# Minibinder design against a Syntrophomonadaceae thioesterase domain-containing protein

The target was a thioesterase domain-containing protein from a Syntrophomonadaceae bacterium.

Target sequence: MLDKINERAAGTFQDEVGIKIIEVDQGWAAGELLVEKRHLSQGQHLHAGMFPALASTTAVAGNIFSYPGQHFVAVSMSTSYIRAVDEGEIVRAEAQARSKGKTASVWQVDCYNKDRKLLAVMTIDFRIL

Starting binder sequence: SRREKIEEAAEFARRNGMSEEVFQRLYRLFGDDPDQVYGIVNFVLYFGLEDISDDDLERLVRRRR

A model of the two together, with the target as the first chain:
Amino acid sequence: MLDKINERAAGTFQDEVGIKIIEVDQGWAAGELLVEKRHLSQGQHLHAGMFPALASTTAVAGNIFSYPGQHFVAVSMSTSYIRAVDEGEIVRAEAQARSKGKTASVWQVDCYNKDRKLLAVMTIDFRIL
Amino acid sequence: SRREKIEEAAEFARRNGMSEEVFQRLYRLFGDDPDQVYGIVNFVLYFGLEDISDDDLERLVRRRR
Repeated sequence: MLDKINERAAGTFQDEVGIKIIEVDQGWAAGELLVEKRHLSQGQHLHAGMFPALASTTAVAGNIFSYPGQHFVAVSMSTSYIRAVDEGEIVRAEAQARSKGKTASVWQVDCYNKDRKLLAVMTIDFRIL
Repeated sequence: SRREKIEEAAEFARRNGMSEEVFQRLYRLFGDDPDQVYGIVNFVLYFGLEDISDDDLERLVRRRR
């Protein structure tokens, strides 16, 4: 089931980095990343760019569910980093729509480790075309 | 209205090649919430998930309501 979502993504960025979508709803999505060596910076922590990559993928899935039949593009993203993450950890992203308008949506994505400690907070704006 | 949203979802499904059998399955699972029906129809079409099991569909869609 969830593997089929990721199979459709074969050869794409999210497939290559290992981002998985695990839950969706109106105004909601959850995604997951198992941190592997290929995701690390030279400092041996999860590369900071992986948080916005996971967040973007997760929020897009939620926006697809929330705006059926409509095209959209991401137009801005901001990231606040809170806690480093090591190889072997699983990062859970929880995307929540904070505003769902006719021409724009605004999403907040919070990333957690298995102990529910906050790792990063992001916002992503979509323009609905 | 509830009825209008379900009919919109049904028309969208038909226009985009979803079989009546698949649509009725999604409606059976999620029909209590018309917005979920429309959203899951779009999600299934977008990701090509017509063959997904009922159990996997129910786990995918958050059940807060």

All structures and binding effects described here were computed, and however plausible, none was measured.

## Variant 1: Q36R, F47R, R59K

In the starting binder, the first reference, Gln36 hydrogen-bonded to target Asp25, Phe47 rested on target Ile64, and Arg59 grazed target Met1, Ile22 and Glu23. Replacing all three gave a variant that ranked lower. The model could not place it with confidence, so its contacts are unknown. Putting a charge beside a hydrophobic target residue makes F47R a plausible cause, though it was not tested alone.

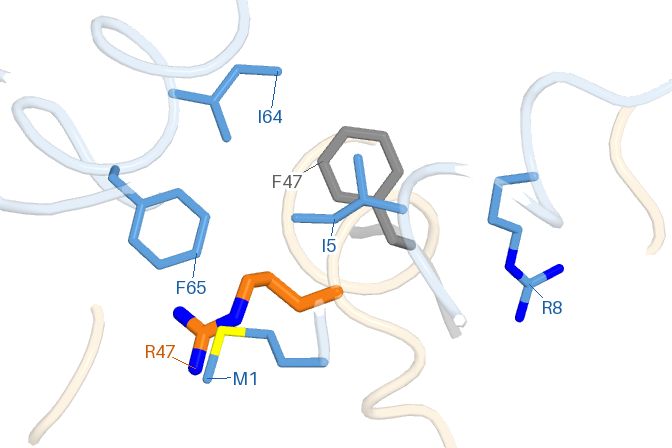
F47R near target Ile5, Arg8, Ile64 and Phe65, with the old side chain gray, the new one orange and target residues blue. These views use one predicted model apiece and draw its polar contacts as dashes; the text counts only contacts that most of the models share.

## Variant 2: Y38H

Binder Tyr38, in helix 3, lay against target Pro68. With histidine there, predicted affinity rose, and this variant became the reference. The smaller ring kept the same contact, so the contacts do not explain the gain.

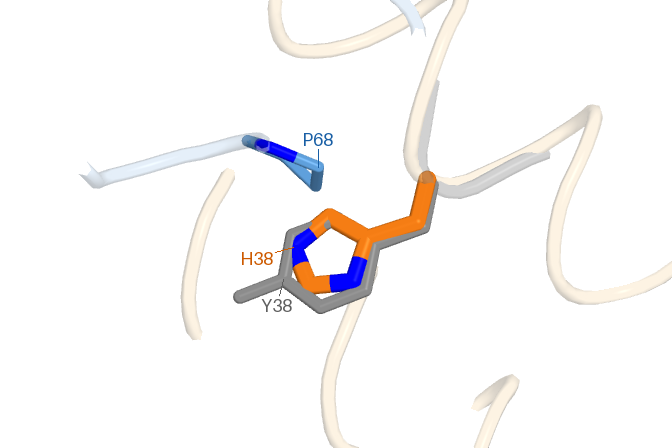
Y38H beside target Pro68.

## Variant 3: R3E, Q36R, Y46H

Binder Arg3, in helix 1, had no lasting target contact. In helix 3, Gln36 hydrogen-bonded to target Asp25 and touched Phe65, while Tyr46 packed against target Ile64. Predicted binding improved, and all three changes entered the reference.

Arg36 formed a salt bridge with Asp25. His46 stayed on Ile64, with a backbone hydrogen bond to target Arg8, and Glu3 remained away from the target. Binder Leu60, Val61 and Arg62 each lost some packing. Pairing a positive side chain with the aspartate may have helped, but its share cannot be separated.

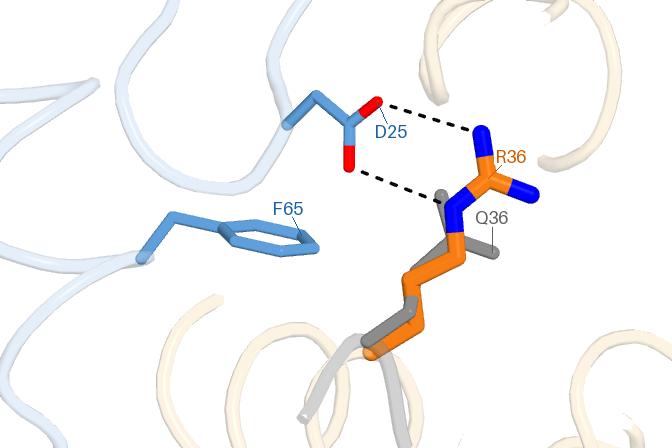
Q36R with target Asp25 and Phe65.

## Variant 4: R59I, R62P

Binder Arg59, in helix 4, only brushed target Ile22 and Glu23. Arg62, in the following loop, shared a backbone hydrogen bond with target Val24 and lay across Asp25 and Trp28. The variant ranked lower.

Ile59 remained marginal, and Pro62 packed only against target Glu23. Proline has no backbone NH to donate and lacks arginine's reach. Losing the old contacts at position 62 probably outweighed those gained by binder Asn42, Phe47 and Leu60.

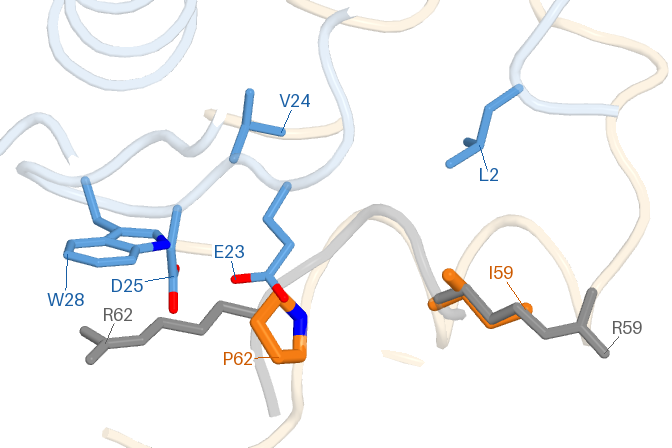
R62P and R59I near target Glu23, Val24, Asp25 and Trp28.

## Variant 5: R36Q, N42S, H46E

All three positions lay in binder helix 3. Arg36 held the salt bridge to target Asp25, Asn42 bonded to the backbone of target Ile64 and touched Pro68, and His46 contacted target Ile64 and Arg8. Predicted affinity fell.

Ser42 reproduced the asparagine's contacts. Gln36 touched target Phe65 but reduced the salt bridge to a hydrogen bond, Glu46 lost the backbone bond to Arg8, and binder Phe43 came off Phe65. These losses point toward positions 36 and 46 without isolating either.

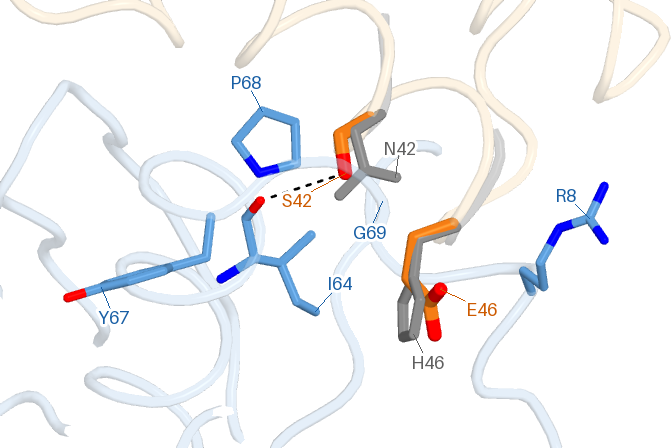
N42S and H46E near target Arg8, Ile64, Pro68 and Gly69.

## Variant 6: D56E

Binder Asp56, in helix 4, made no steady contact with the target in the reference. Lengthening it to glutamate left predicted binding about the same, and the change was not kept. Glu56 reached target Met1, but a contact with a probably mobile chain end may be worth little.

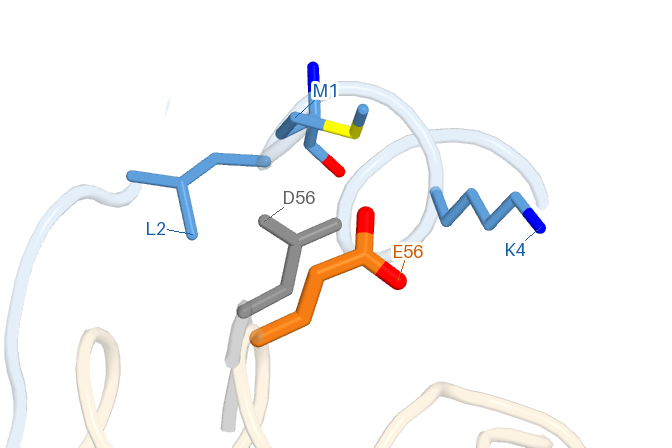
D56E near target Met1, Leu2 and Lys4.

## Variant 7: E8A

Binder Glu8 sat in helix 1 without a persistent target contact. The alanine variant ranked about level with the reference, which stayed in place. Ala8 did not engage the target either, consistent with a position outside the interface.

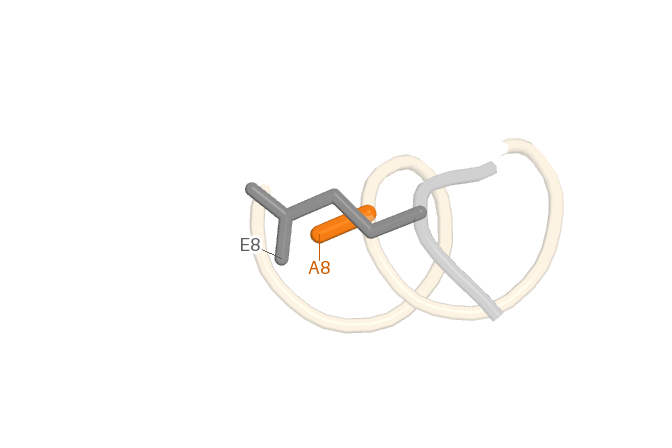
E8A, with no target residue close enough to be drawn.

## Variant 8: D55E, D56E

Neither of these neighboring aspartates in binder helix 4 touched the target consistently. With both changed to glutamate, predicted affinity hardly moved, and neither change was retained. Glu55 made no contact, while Glu56 packed against target Met1 and hydrogen-bonded to its backbone. Again, reaching the target's N-terminus seemed to add little.

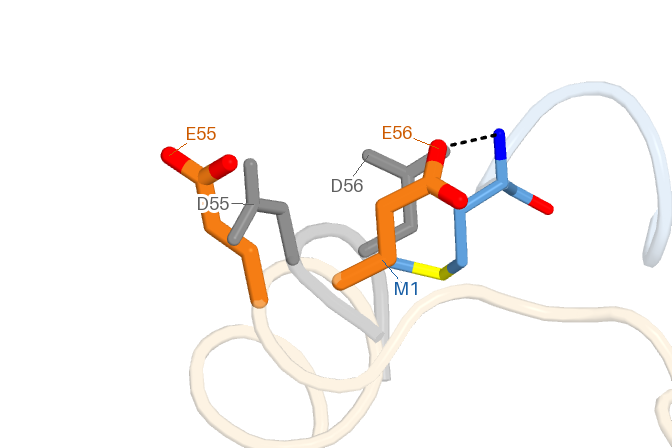
D56E and D55E near target Met1.

## Variant 9: G39S, R62Q

Binder Gly39, in helix 3, skimmed target Gln26 and Phe65, and Arg62 had its contacts with target Val24, Asp25 and Trp28. By the model, this variant was less likely to bind.

Ser39 packed against Phe65 and bonded to its backbone, and binder Asn42, Val61 and Arg64 also gained contacts. Gln62 kept the backbone bond to Val24 but, like proline, traded Asp25 and Trp28 for Glu23. The shared loss suggests that arginine's side chain mattered here, although a cost from Ser39 cannot be excluded.

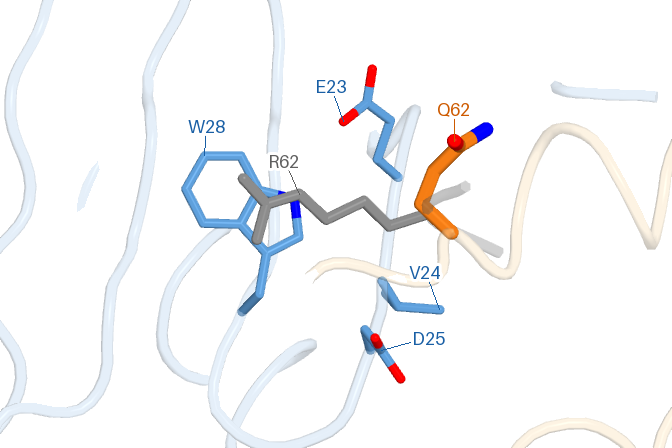
R62Q with target Glu23, Val24, Asp25 and Trp28.

## Variant 10: F12L, E58R

Binder Phe12, in helix 1, rested on target Gly69, while Glu58, in helix 4, had no stable contact. The variant ranked higher and became the reference.

Leu12 touched both Pro68 and Gly69 of the target, and Arg58 stayed clear. Binder Asn42 added a hydrogen bond to the Gly69 backbone, Arg36 reached target Phe65, and Leu60 regained target Leu2. The smaller leucine may have let the binder settle against this loop, though E58R could have contributed through charge or helix stability.

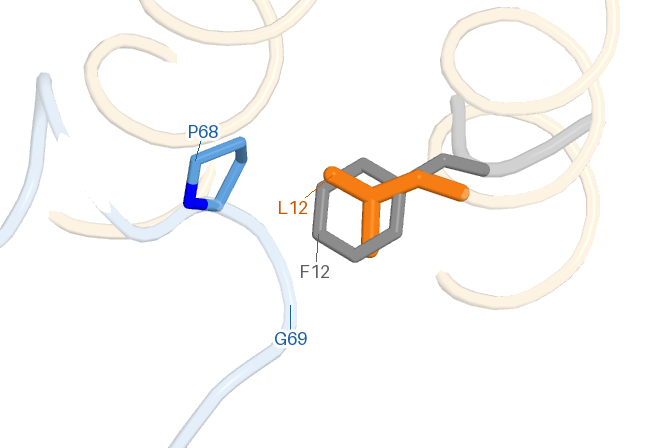
F12L beside target Pro68 and Gly69.

## Variant 11: F47L, R59L

Binder Phe47 packed against target Ile5 and Ile64, whereas Arg59 made only glancing contacts with target Met1, Ile22 and Glu23. Leucine at both positions sharply reduced predicted binding.

Leu47 lost Ile64 and merely brushed target Ile5 and Arg8, while Leu59 stayed peripheral. Binder Phe43 picked up Ile64 and Ile52 picked up Ile5, but Arg36 left target Phe65. Leucine was probably too small to replace the ring at position 47, though the changes were not separated.

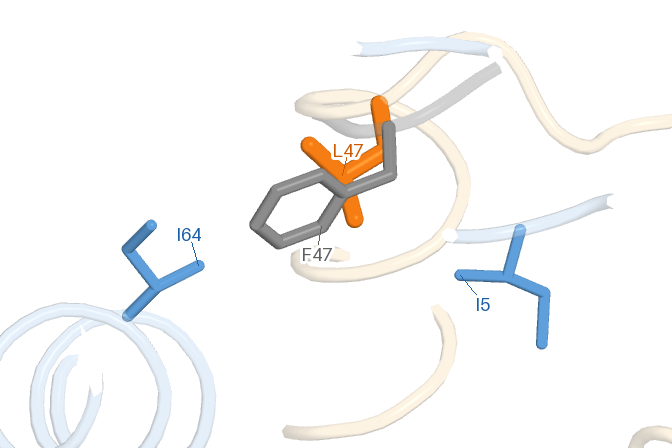
F47L with target Ile5 and Ile64.

## Variant 12: L49R, V61L

These were both binder loop positions: Leu49 lay on target Ile5, and Val61 lightly touched target Val24, Asp25 and Phe65. The variant ranked far lower.

The binder shifted on the target. Arg49 left Ile5, forming a salt bridge with target Asp15 and a backbone hydrogen bond to Asn6, while Leu61 packed against Val24 and Phe65. Binder Phe43 and Phe47 reached target Ile21, but Asp35 lost target Gln26 and Asn42 lost its bond to target Gly69. The new contacts apparently could not compensate for disturbing the original fit.

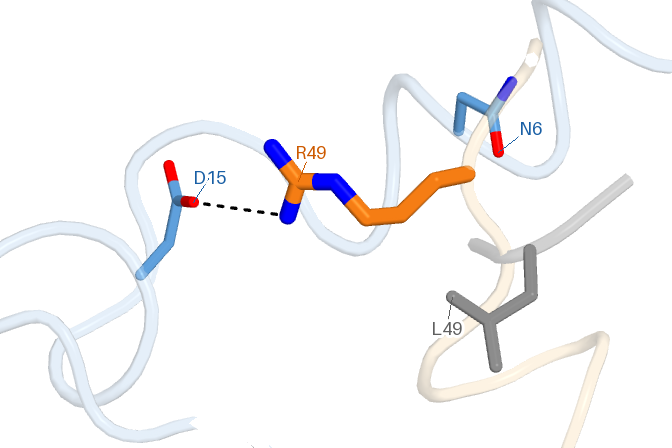
L49R with target Asn6 and Asp15, the old binder overlaid on the new pose.

## Variant 13: N42S, F47Y

Binder Asn42 hydrogen-bonded to the backbones of target Ile64 and Gly69 and touched Pro68. Phe47 lay against target Ile5 and Ile64. Predicted affinity rose, and the reference took on both changes.

Ser42 preserved the asparagine's contacts with a shorter side chain, so it was probably not the main problem in variant 5. Tyr47 kept an aromatic ring on Ile64 but no longer packed against Ile5, and binder Phe43 lost target Phe65. These contacts offer no clear reason for the improvement.

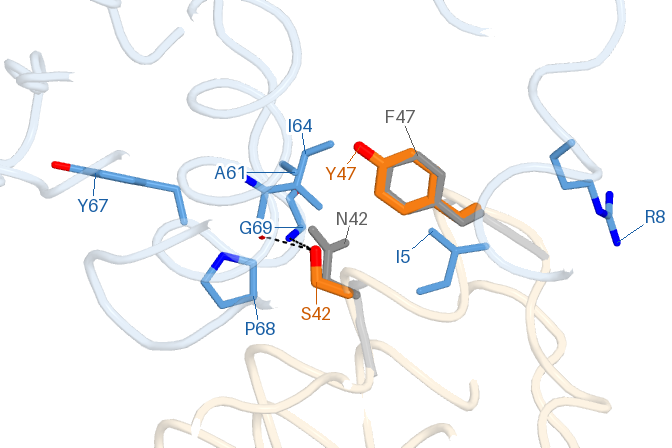
N42S and F47Y near target Ile5, Ile64, Pro68 and Gly69.

## Variant 14: L60F

Binder Leu60, in helix 4, packed against target Ile5, Glu23 and Val24 and shared a backbone hydrogen bond with Val24. Phenylalanine here reduced predicted binding.

The ring kept the Glu23 and Val24 contacts and reached target Leu2, Ile21 and Ile22, but left Ile5. Binder Arg62 gave up target Asp25 and Trp28 for a salt bridge with Glu23. The extra bulk seems to have displaced more useful contacts than it made.

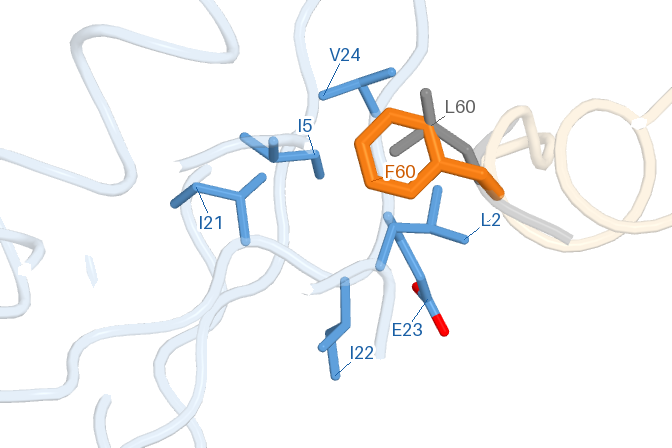
L60F among target Leu2, Ile5, Ile21, Ile22, Glu23 and Val24.

## Variant 15: R36L, G48Y, L49M

Binder Arg36 paired with target Asp25 and touched Phe65. In the loop after helix 3, Gly48 made a backbone hydrogen bond to target Arg8, and Leu49 rested on target Ile5. The model judged the variant less likely to bind.

Leu36 kept Phe65 but could not form the salt bridge. Tyr48 packed against target Asn6, Arg8 and Ala9 without the backbone bond, and Met49 had no steady contact. Binder Arg62 also lost Asp25. Any of these losses could have contributed.

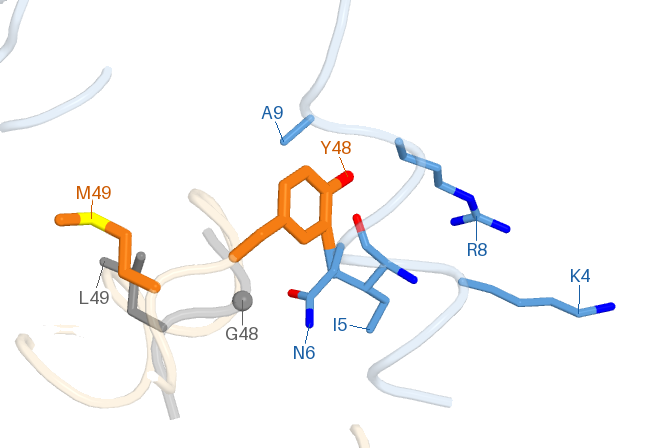
G48Y and L49M near target Ile5, Asn6, Arg8 and Ala9.

## Variant 16: L12I, D56G, L60P

Binder Leu12 touched target Pro68 and Gly69, Asp56 now contacted target Met1, and Leu60 held target Ile5, Glu23 and Val24. Predicted affinity fell steeply, and no reliable binding arrangement emerged. Glycine and proline both tend to destabilize helices, so together they may have disrupted helix 4 and its backbone bond to Val24. The effect of L12I is unknown.

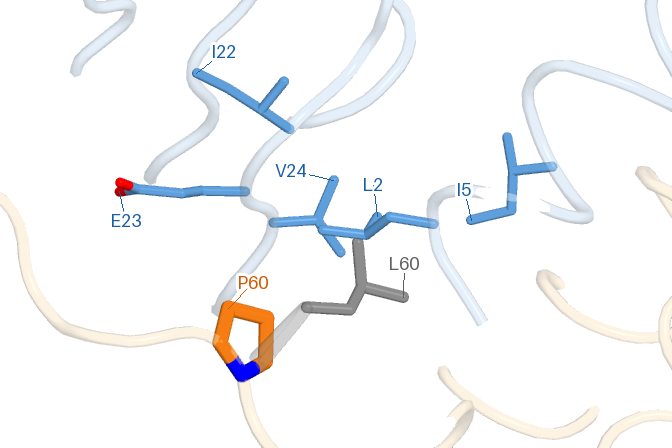
L60P near target Leu2, Ile5, Glu23 and Val24.

## Final design

Variant 13 was the best overall, carrying R3E, F12L, Q36R, Y38H, N42S, Y46H, F47Y and E58R. It ranked far higher than the starting binder, with a confidently predicted interface.

Final binder sequence: SREEKIEEAAELARRNGMSEEVFQRLYRLFGDDPDRVHGIVSFVLHYGLEDISDDDLRRLVRRRR

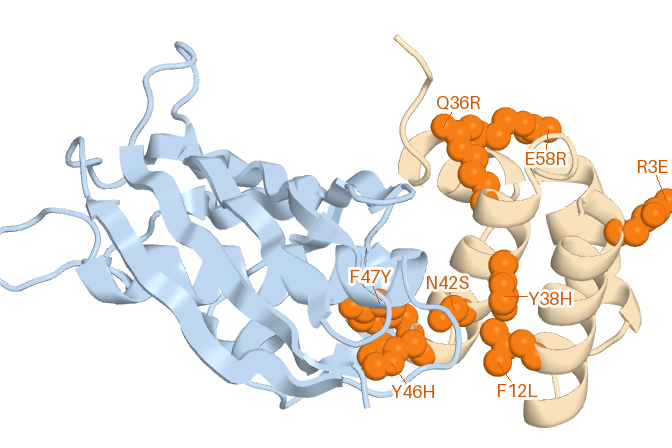
The final complex, with the target pale blue, the binder pale orange and side chains that differ from the start as orange spheres.

## What the target wants from a binder

The predictions favor hydrophobic cover for the target surface around Ile5, Ile21, Val24, Ala61, Ile64 and Phe65. Binder Ile40 and Phe43 supplied much of it, although neither was varied. They also favor an aromatic ring at binder position 47 and leucines at 49 and 60.

Around target Asp25 and Trp28, the preferred designs had arginines at binder positions 36 and 62, with the backbones of 60 and 62 bonded to target Val24 and that of Asp35 to target Gln26. Near target Pro68 and Gly69, they had modestly sized side chains: Leu12, His38 and a hydrogen-bonding Ser42. Only Y38H was shown to improve the prediction by itself.

The predictions argue against arginine at binder positions 47 and 49, extra bulk at 60, helix breakers in helix 4, and changes that pull Arg62 off target Asp25 and Trp28. Reaching for target Met1 brought no evident benefit, and added contacts often failed to make up for established ones that were lost.